# Substitutions in an antibody against yeast acyl-CoA-binding protein

The target is the acyl-CoA-binding protein of Saccharomyces cerevisiae. Its site spans helices and adjoining loops, mixing hydrophobic side chains with polar and charged ones.

Target sequence: MVSQLFEEKAKAVNELPTKPSTDELLELYALYKQATVGDNDKEKPGIFNMKDRYKWEAWENLKGKSQEDAEKEYIALVDQLIAKYSS

Starting antibody Fv: VH: EVQLLESGGGLVQPGGSLRLSCAASGFTISDYSMSWVRQAPGKGLEWVSSIYDLLETTYYADSVKGRFTISRDNSKNTLYLQMNSLRAEDTAVYYCARLKSGLNRRVSELDVWGQGTTVTVSS VL: QAVLTQPASLSASPGASASLTCTLRSGFSVGDYYIYWYQQKPGSPPQYLLRYKSDSDKQQGSGVPSRFSGSKDASANAGILLISGLQSEDEADYYCMIKHSVELVFGGGTKLTVL

Predicted starting complex, target first:
């Protein structure tokens, strides 16, 4: 179960003054899923769903990372993005 | 032409469940954040739930938290609201709406609305 | 306590102006928020009109006539929707909204009658 700090950081992403890049969003997505669900348990989407396929691959690349470590990395990434975009 | 079309409303008893659908056309649903907003008979607008763009993080009004689940199926370009443990106060017209975000994620107008689907929770 | 307060009703004559207020509760400063406005006619969904944060940071909704404009009254802690040159078709319910964190918060709405 993720911490209250994790949940507050997730909300903060949606208050950034600048939209993060697609790569930054994919990394956020993957760490969020690894922290909340754990290892990717979904079948790989077909080529007609390329956006969903990129998300699936980003999550799959985190296979084996503990939920606790994914949570810490998520929080750290959000803090980096806040610093990068908050001017 | 950008359109949203809700369906799945109906009459249910308290404690029952219902799933609303919102079919999007003219745009790709996964490129946007989406919201459900409801309006009880003769009352104002009440935000129910949002799902955010690529991240798919979800948020709920306190009045529905734990009972409602927002989701979407990107392959069908469709937004859903699963409503469980329904109560009389959930009686409303339910609108889906597109939450437009530009470069500034703090900006969040609801720029496209569906026509609504009616949910009546009554004994 | 409601976060946003709007008067329940307002009447004005054709050709006149109507000033619709959206007052933020103590603890919320109108200067920190975009104020969004929506129009709803009976039997129809709401339609987005405009948003206003400042004169340099505002946006008119697509197809919305310029006689609709937004402003703020900082001393009253309120957003304002001004409708000039009122027409009978402007008779509707008007809602203000803010985004607070990830949540959308609506006012109770004002019924505008054009007589």
């Amino acid at each position: 179960m993720v911490s209250q700090l994790f949940e507050e950081k997730a909300k903060a992403v949606n208050e950034l003054p600048t939209k993060p890049s697609t790569d930054e969003l994919l990394e956020l997505y993957a760490l969020y899923k690894q922290a909340t669900v754990g290892d990717n348990d979904k079948e790989k989407p077909g080529i007609f769903n390329m956006k969903d396929r990129y998300k699936w691959e980003a999550w799959e690349n985190l296979k084996g990372k503990s939920q606790e470590d994914a949570e810490k990395e998520y929080i750290a990434l959000v803090d980096q993005l806040i610093a990068k975009y908050s001017s | 032409e950008v359109q949203l079309l809700e369906s799945g409303g109906g009459l249910v008893q308290p404690g029952g469940s219902l799933r609303l659908s919102c079919a999007a056309s003219g745009f790709t649903i996964s490129d946007y954040s989406m919201s459900w907003v409801r309006q009880a008979p003769g009352k104002g607008l009440e935000w129910v739930s949002s799902i955010y763009d690529l991240l798919e993080t979800t948020y709920y009004a306190d009045s529905v938290k734990g009972r409602f689940t927002i989701s979407r199926d990107n392959s069908k370009n469709t937004l859903y609201l699963q409503m469980n443990s329904l109560r009389a106060e959930d009686t409303a017209v339910y609108y889906c709406a597109r939450l437009k975000s530009g470069l500034n994620r703090r900006v969040s107008e609801l720029d496209v609305w569906g026509q609504g689907t009616t949910v009546t929770v009554s004994s | 306590q409601a976060v946003l307060t709007q008067p329940a009703s307002l009447s004005a004559s054709p050709g006149a102006s109507a000033s619709l207020t959206c007052t933020l509760r103590s603890g919320f400063s109108v200067g920190d928020y975009y104020i969004y406005w929506y129009q709803q006619k009976p039997g129809s969904p709401p339609q987005y009109l405009l948003r206003y944060k400042s004169d340099s940071d505002k946006q008119q909704g697509s197809g919305v006539p310029s006689r609709f404009s937004g402003s703020k009254d900082a001393s009253a802690n309120a957003g304002i929707l001004l409708i000039s040159g009122l027409q009978s078709e402007d008779e509707a319910d008007y809602y203000c909204m803010i985004k607070h964190s990830v949540e959308l918060v609506f006012g109770g709405g004002t019924k505008l009658t054009v007589l």

Antibody residues are marked HC (heavy chain) or LC (light chain) and numbered sequentially along each chain; unmarked residues are the target's. Every structure and every verdict on binding comes from computation, not measurement. Each round alters the best design so far, called the template.

## Round 1

What does HC Tyr52→Gln/HC Arg105→Gln/LC Val102→Tyr do to the starting design?

Result: It makes a far poorer predicted binder. In the template, HC Tyr52 (CDR-H2) rests against Asn14, HC Arg105 (CDR-H3) hydrogen-bonds to Val13, Asn14 and Leu16, and LC Val102 (CDR-L3) meets Lys11. The variant cannot be placed reliably, leaving the responsible substitution unknown.

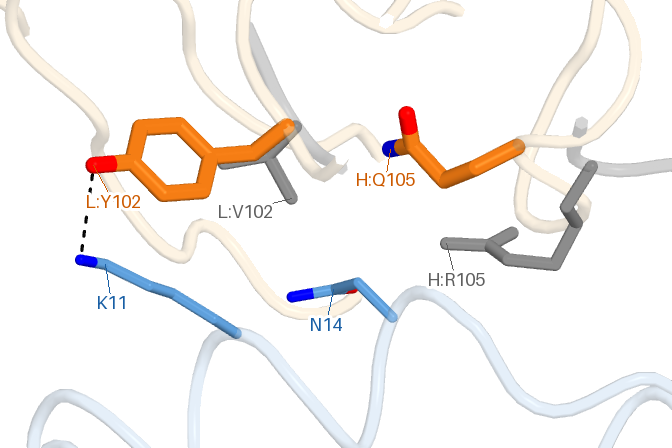
HC Arg105→Gln/LC Val102→Tyr near Lys11 and Asn14, with the old binder overlaid on the new pose, old side chains gray, new ones orange and target residues blue. In every panel, a dashed line is a polar contact in that particular model; some don't hold up in repeat predictions, and the text doesn't count them.

## Round 2

Does HC Glu56→Asp, in CDR-H2, matter?

Result: The prediction is essentially unchanged, and the template stays. Aspartate is one methylene shorter, but its carboxylate still forms the salt bridge with Lys55.

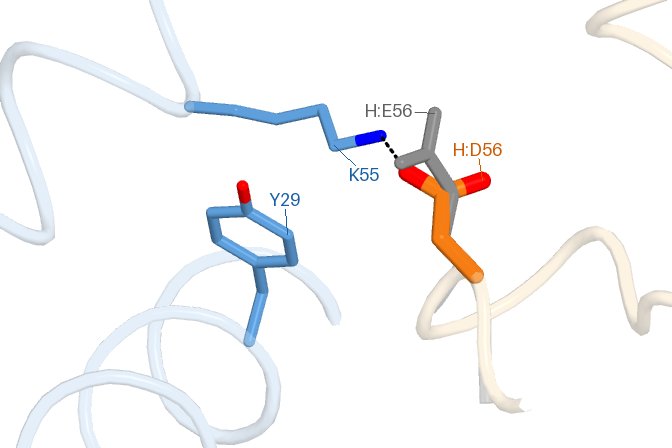
HC Glu56→Asp beside Tyr29 and Lys55.

## Round 3

How does HC Ser30→Asp/HC Leu54→Phe/HC Arg105→Trp fare?

Result: It comes out ahead in the prediction and becomes the template. In CDR-H1, HC Ser30 only grazes Lys51, whereas aspartate adds packing, a backbone hydrogen bond and a salt bridge there, despite lying near the like-charged Asp52. HC Phe54 (CDR-H2) keeps leucine's contacts with Leu25, Leu26, Lys51 and Lys55, using a larger hydrophobic surface. HC Trp105 trades arginine's hydrogen bonds for packing against Val13, Lys19, Pro20 and Leu25. Any of the three could contribute.

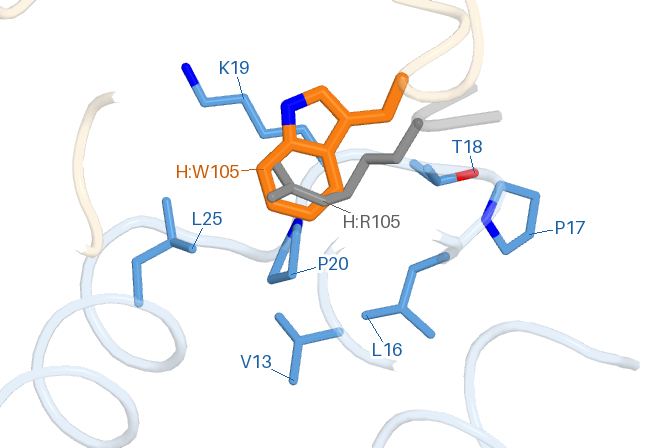
HC Arg105→Trp among Val13, Leu16, Lys19, Pro20 and Leu25.

## Round 4

What follows from HC Phe54→Met/HC Glu56→Asp/HC Thr57→Ser, all in CDR-H2?

Result: The variant is predicted to bind much more weakly. Methionine retains Leu25 and Leu26 but stops packing against Lys51 and Lys55. HC Asp56 still pairs with Lys55, and HC Ser57, like threonine, touches Tyr32. Losing the ring is a plausible cause, though it is not tested alone.

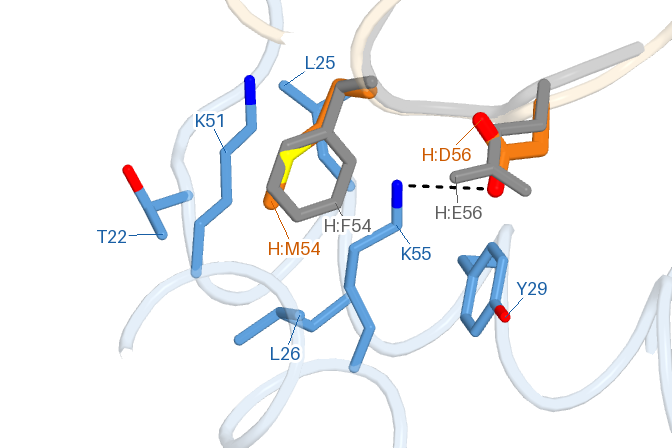
HC Phe54→Met/HC Glu56→Asp near Leu25, Leu26, Tyr29, Lys51 and Lys55.

## Round 5

Where does HC Phe54→Trp/HC Leu103→Ser/LC Ser101→Gln land?

Result: It probably falls behind in the prediction. Tryptophan keeps phenylalanine's contacts and adds Thr22, while HC Ser103 loses a faint CDR-H3 contact with the loop around Lys19. LC Gln101 (CDR-L3) still engages Glu15. Nearby, HC Leu55 exchanges Leu25 and Tyr29 for Val13, and HC Asp53 replaces HC Asp31 in pairing with Lys51. These mixed changes suggest no single cause.

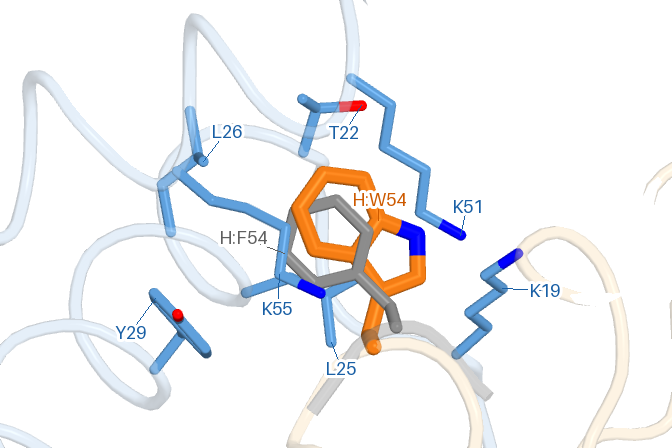
HC Phe54→Trp near Thr22, Leu25, Leu26, Lys51 and Lys55.

## Round 6

What is the effect of LC Val102→Gly alone?

Result: Predicted binding is far weaker. Valine lies against Lys11 and Asn14, whereas glycine merely brushes Asn14 and Glu15. HC Tyr52 also loses Asn14, and HC Trp105 loses Val13. The branched side chain may both cover this helix and steady neighbouring contacts.

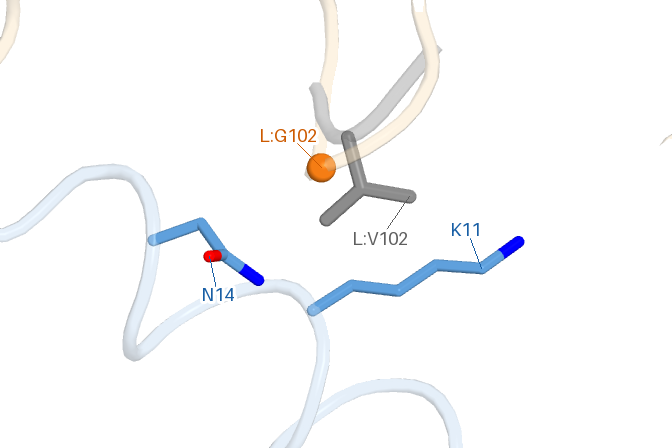
LC Val102→Gly beside Lys11 and Asn14.

## Round 7

How does LC Asp32→Ser, in CDR-L1, compare with the template?

Result: It is a poorer predicted binder. Neither residue makes lasting contact with the target. Elsewhere HC Trp105 loses Val13 while HC Tyr59 gains hydrogen bonds, so the contacts do not readily explain the decline.

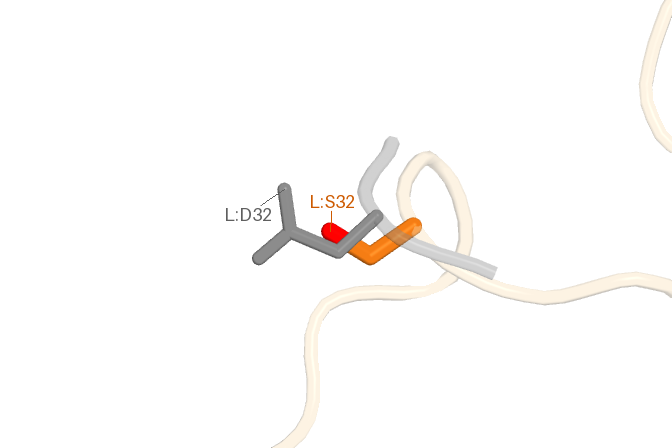
LC Asp32→Ser, with no target residue close enough to draw.

## Round 8

What happens with HC Asp30→Trp/HC Leu55→Asn/HC Asn104→Ile?

Result: The design comes out far behind in the prediction, with no dependable binding geometry. It removes an acid paired with Lys51 and puts a polar amide where HC Leu55 (CDR-H2) meets Leu25, Leu28 and Tyr29. Either seems costlier than replacing HC Asn104 (CDR-H3), which only skims Pro17, but the effects cannot be separated.

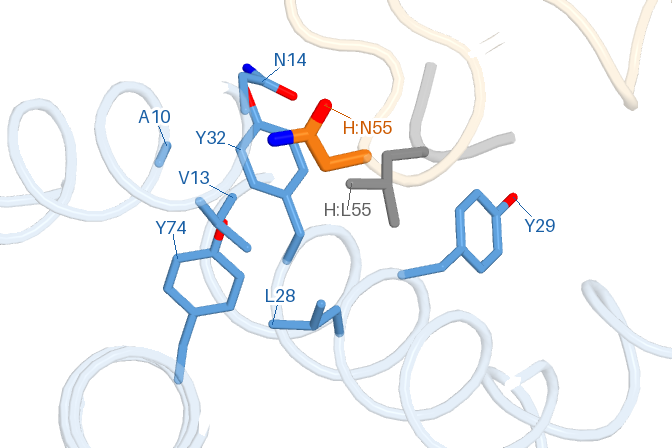
HC Leu55→Asn near Val13, Leu28, Tyr29 and Tyr32.

## Round 9

How do HC Phe54→Met/HC Glu56→Asp/LC Val102→Gly behave together?

Result: They give a much poorer predicted binder, whose position on the target is uncertain. The ring against Leu25 and Leu26 and the valine against Lys11 and Asn14 are both gone. Lost packing at two separate spots would fit rounds 4 and 6.

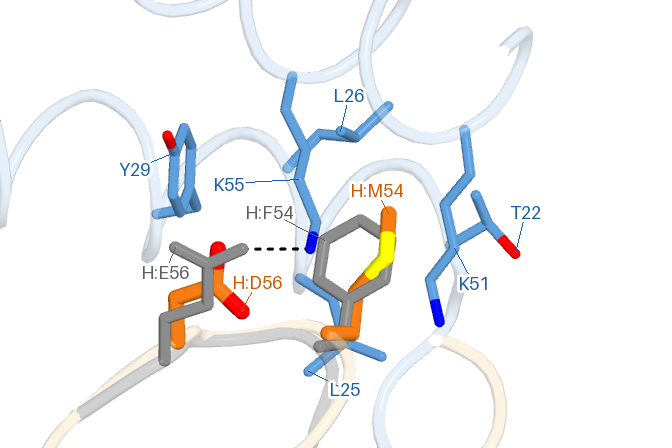
HC Phe54→Met/HC Glu56→Asp with Leu25, Leu26, Tyr29, Lys51 and Lys55.

## Round 10

What comes of HC Asp30→Ser/HC Phe54→Ile/HC Trp105→Arg?

Result: This design is predicted to bind more weakly. Serine keeps the backbone hydrogen bond to Lys51 but loses the salt bridge. Isoleucine touches Val13 and Leu25, giving up Leu26, Lys51 and Lys55. Arginine lies along Glu15, Leu16 and the like-charged Lys19. A looser hold on Lys51 and Lys55 may account for the decline.

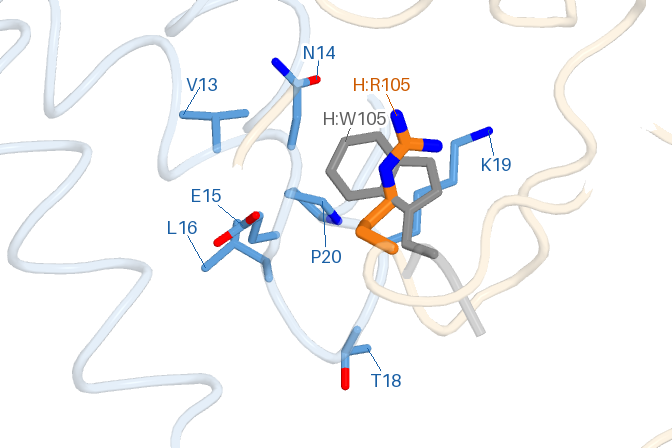
HC Trp105→Arg near Val13, Glu15, Leu16, Lys19 and Pro20.

## Round 11

What does HC Glu56→Asp/HC Leu99→Ala/HC Ser101→Gly change?

Result: The variant is a better predicted binder, and all three substitutions enter the template. HC Asp56 keeps the Lys55 salt bridge without glutamate's close approach to Asp52, and HC Arg72 no longer sits near Lys55. Neither CDR-H3 position contacts the target steadily, before or after. Reduced repulsion may help, but aspartate alone is neutral in round 2, so the smaller CDR-H3 residues may act indirectly through loop shape.

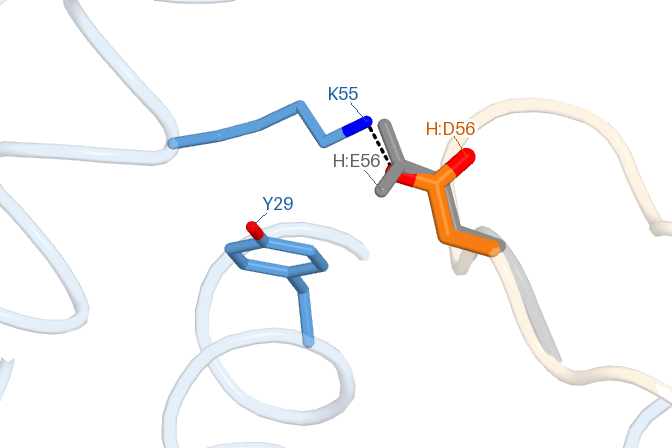
HC Glu56→Asp with Tyr29 and Lys55.

## Round 12

How does the design respond to HC Tyr59→Asn, in CDR-H2?

Result: It drops far behind in the prediction. Tyrosine rests against Lys11, which the shorter asparagine hardly reaches. An aromatic ring suits lysine's long hydrocarbon stem and may also brace the interface, since HC Asp30 loses its salt bridge, HC Leu55 loses Leu28, and LC Lys99 loses its hydrogen bond to Asn14.

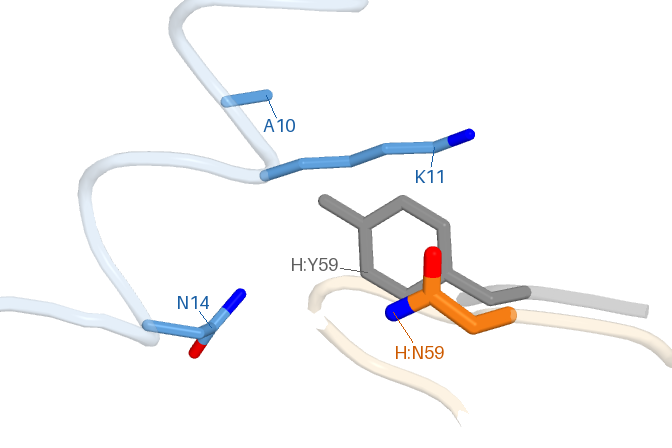
HC Tyr59→Asn beside Ala10, Lys11 and Asn14.

## Round 13

What does HC Trp105→Arg do by itself?

Result: The variant is predicted to bind slightly more tightly and becomes the template. Tryptophan's broad packing and hydrogen bond to the Val13 backbone give way to contacts with Asn14, Glu15 and Leu16. A positive charge near Glu15 may compensate, although no salt bridge appears. This suggests that the other substitutions drive the outcomes of rounds 3 and 10.

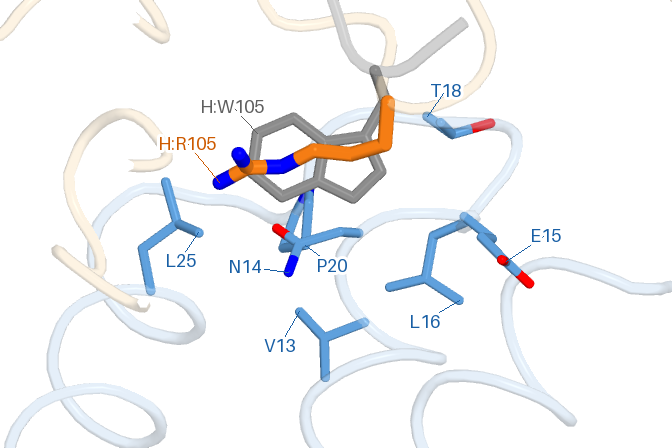
HC Trp105→Arg among Val13, Asn14, Glu15, Leu16 and Leu25.

## Round 14

Where does HC Asp31→Trp/HC Phe54→Lys/HC Thr57→Met leave the design?

Result: It is a far poorer predicted binder, with no reliable placement. HC Asp31 (CDR-H1) can no longer supply its salt bridge to Lys51, and methionine lacks threonine's hydroxyl beside Asn14. Lysine also brings charge to a position facing two leucines and two lysines, a likely mismatch.

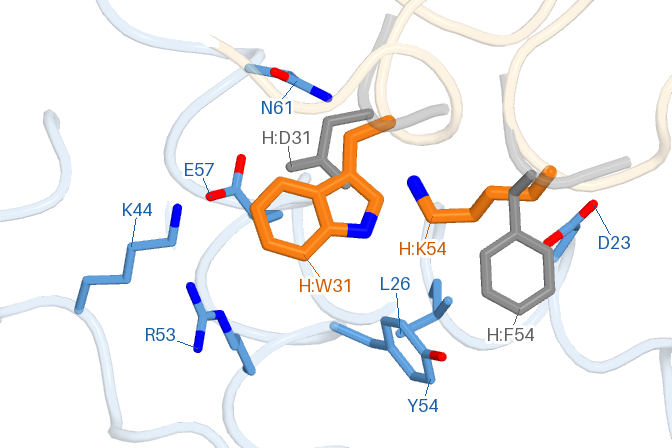
HC Phe54→Lys/HC Asp31→Trp near Asp23, Leu26, Arg53, Tyr54 and Glu57, with the old binder overlaid on the new pose.

## Round 15

And what of HC Asp31→Gln/HC Phe54→Leu/HC Thr57→Tyr?

Result: Much weaker binding is predicted, and the antibody shifts. Glutamine loses the Lys51 salt bridge, leucine reaches only Lys19 and Leu25, and HC Asp56 loses its pairing with Lys55. Tyrosine fits against Ala10, Val13 and Tyr32 and hydrogen-bonds to Tyr74, but these contacts apparently cannot offset the losses.

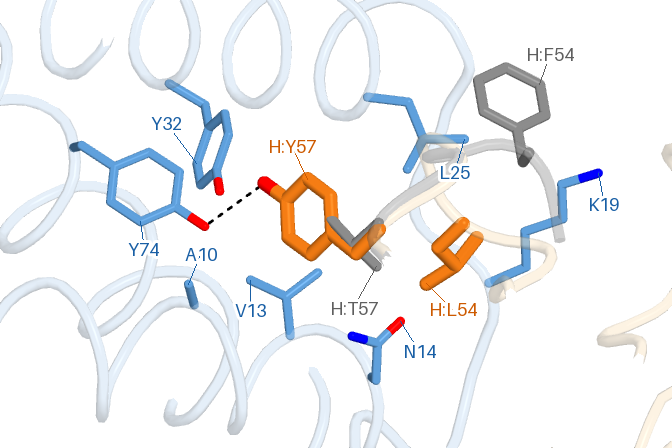
HC Phe54→Leu/HC Thr57→Tyr near Val13, Lys19, Leu25, Tyr32 and Tyr74, with the old binder overlaid on the new pose.

## Round 16

How does HC Phe54→Trp/HC Leu103→Tyr/HC Arg105→Leu compare?

Result: It comes out about level in the prediction, so the template stands. Tryptophan adds Thr22 and a hydrogen bond to the Leu25 backbone but loses packing against Lys55. HC Tyr103 trades packing for a backbone hydrogen bond with Lys19, while HC Leu105 leaves Asn14 and Glu15 and lies along Leu16 and Lys19. HC Asp53 again takes over from HC Asp31 at Lys51. Gains and losses may cancel.

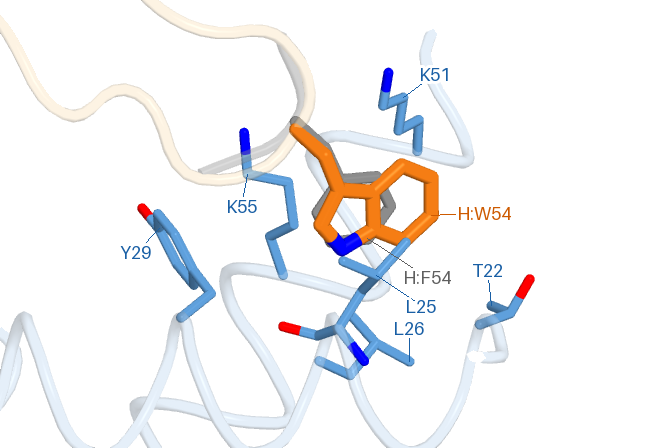
HC Phe54→Trp with Thr22, Leu25, Leu26, Lys51 and Lys55.

## The final design and what the target favors

The best design is that of round 13, a far better predicted binder than the start. It carries HC Ser30→Asp/HC Leu54→Phe/HC Glu56→Asp/HC Leu99→Ala/HC Ser101→Gly.

Final sequence: VH: EVQLLESGGGLVQPGGSLRLSCAASGFTIDDYSMSWVRQAPGKGLEWVSSIYDFLDTTYYADSVKGRFTISRDNSKNTLYLQMNSLRAEDTAVYYCARAKGGLNRRVSELDVWGQGTTVTVSS VL: QAVLTQPASLSASPGASASLTCTLRSGFSVGDYYIYWYQQKPGSPPQYLLRYKSDSDKQQGSGVPSRFSGSKDASANAGILLISGLQSEDEADYYCMIKHSVELVFGGGTKLTVL

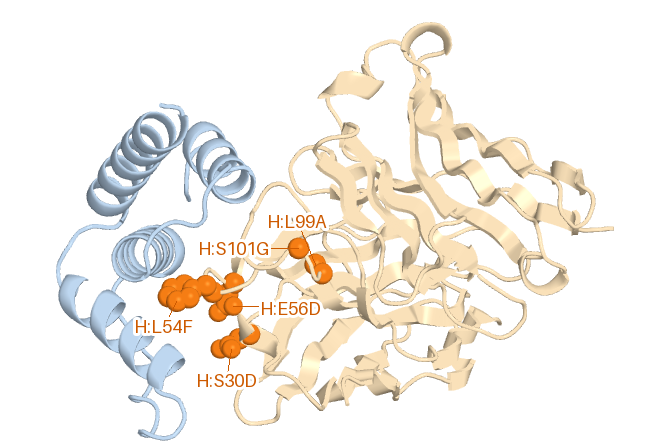
The whole final complex, with the target pale blue, the binder pale orange and side chains that differ from the start as orange spheres.

The predictions favor a hydrophobic CDR-H2 tip flanked by acids. HC Phe54 and HC Leu55 cover Leu25, Leu26, Leu28 and Tyr29, while HC Asp30 and HC Asp31 pair with Lys51, and HC Asp56 with Lys55. An aromatic ring seems to suit HC position 54, although it is never varied alone.

Single substitutions give the clearest support for keeping HC Tyr59 and LC Val102 against Lys11. They also support LC Asp32, despite its lack of steady contact. HC position 105 is more tolerant, with arginine slightly preferred to tryptophan, and small residues at HC positions 99 and 101 accompany a predicted gain.

The predictions argue against shrinking the side chains around Lys11 and, on the less direct evidence of combined substitutions, against making the hydrophobic tip polar or removing the acids that face Lys51.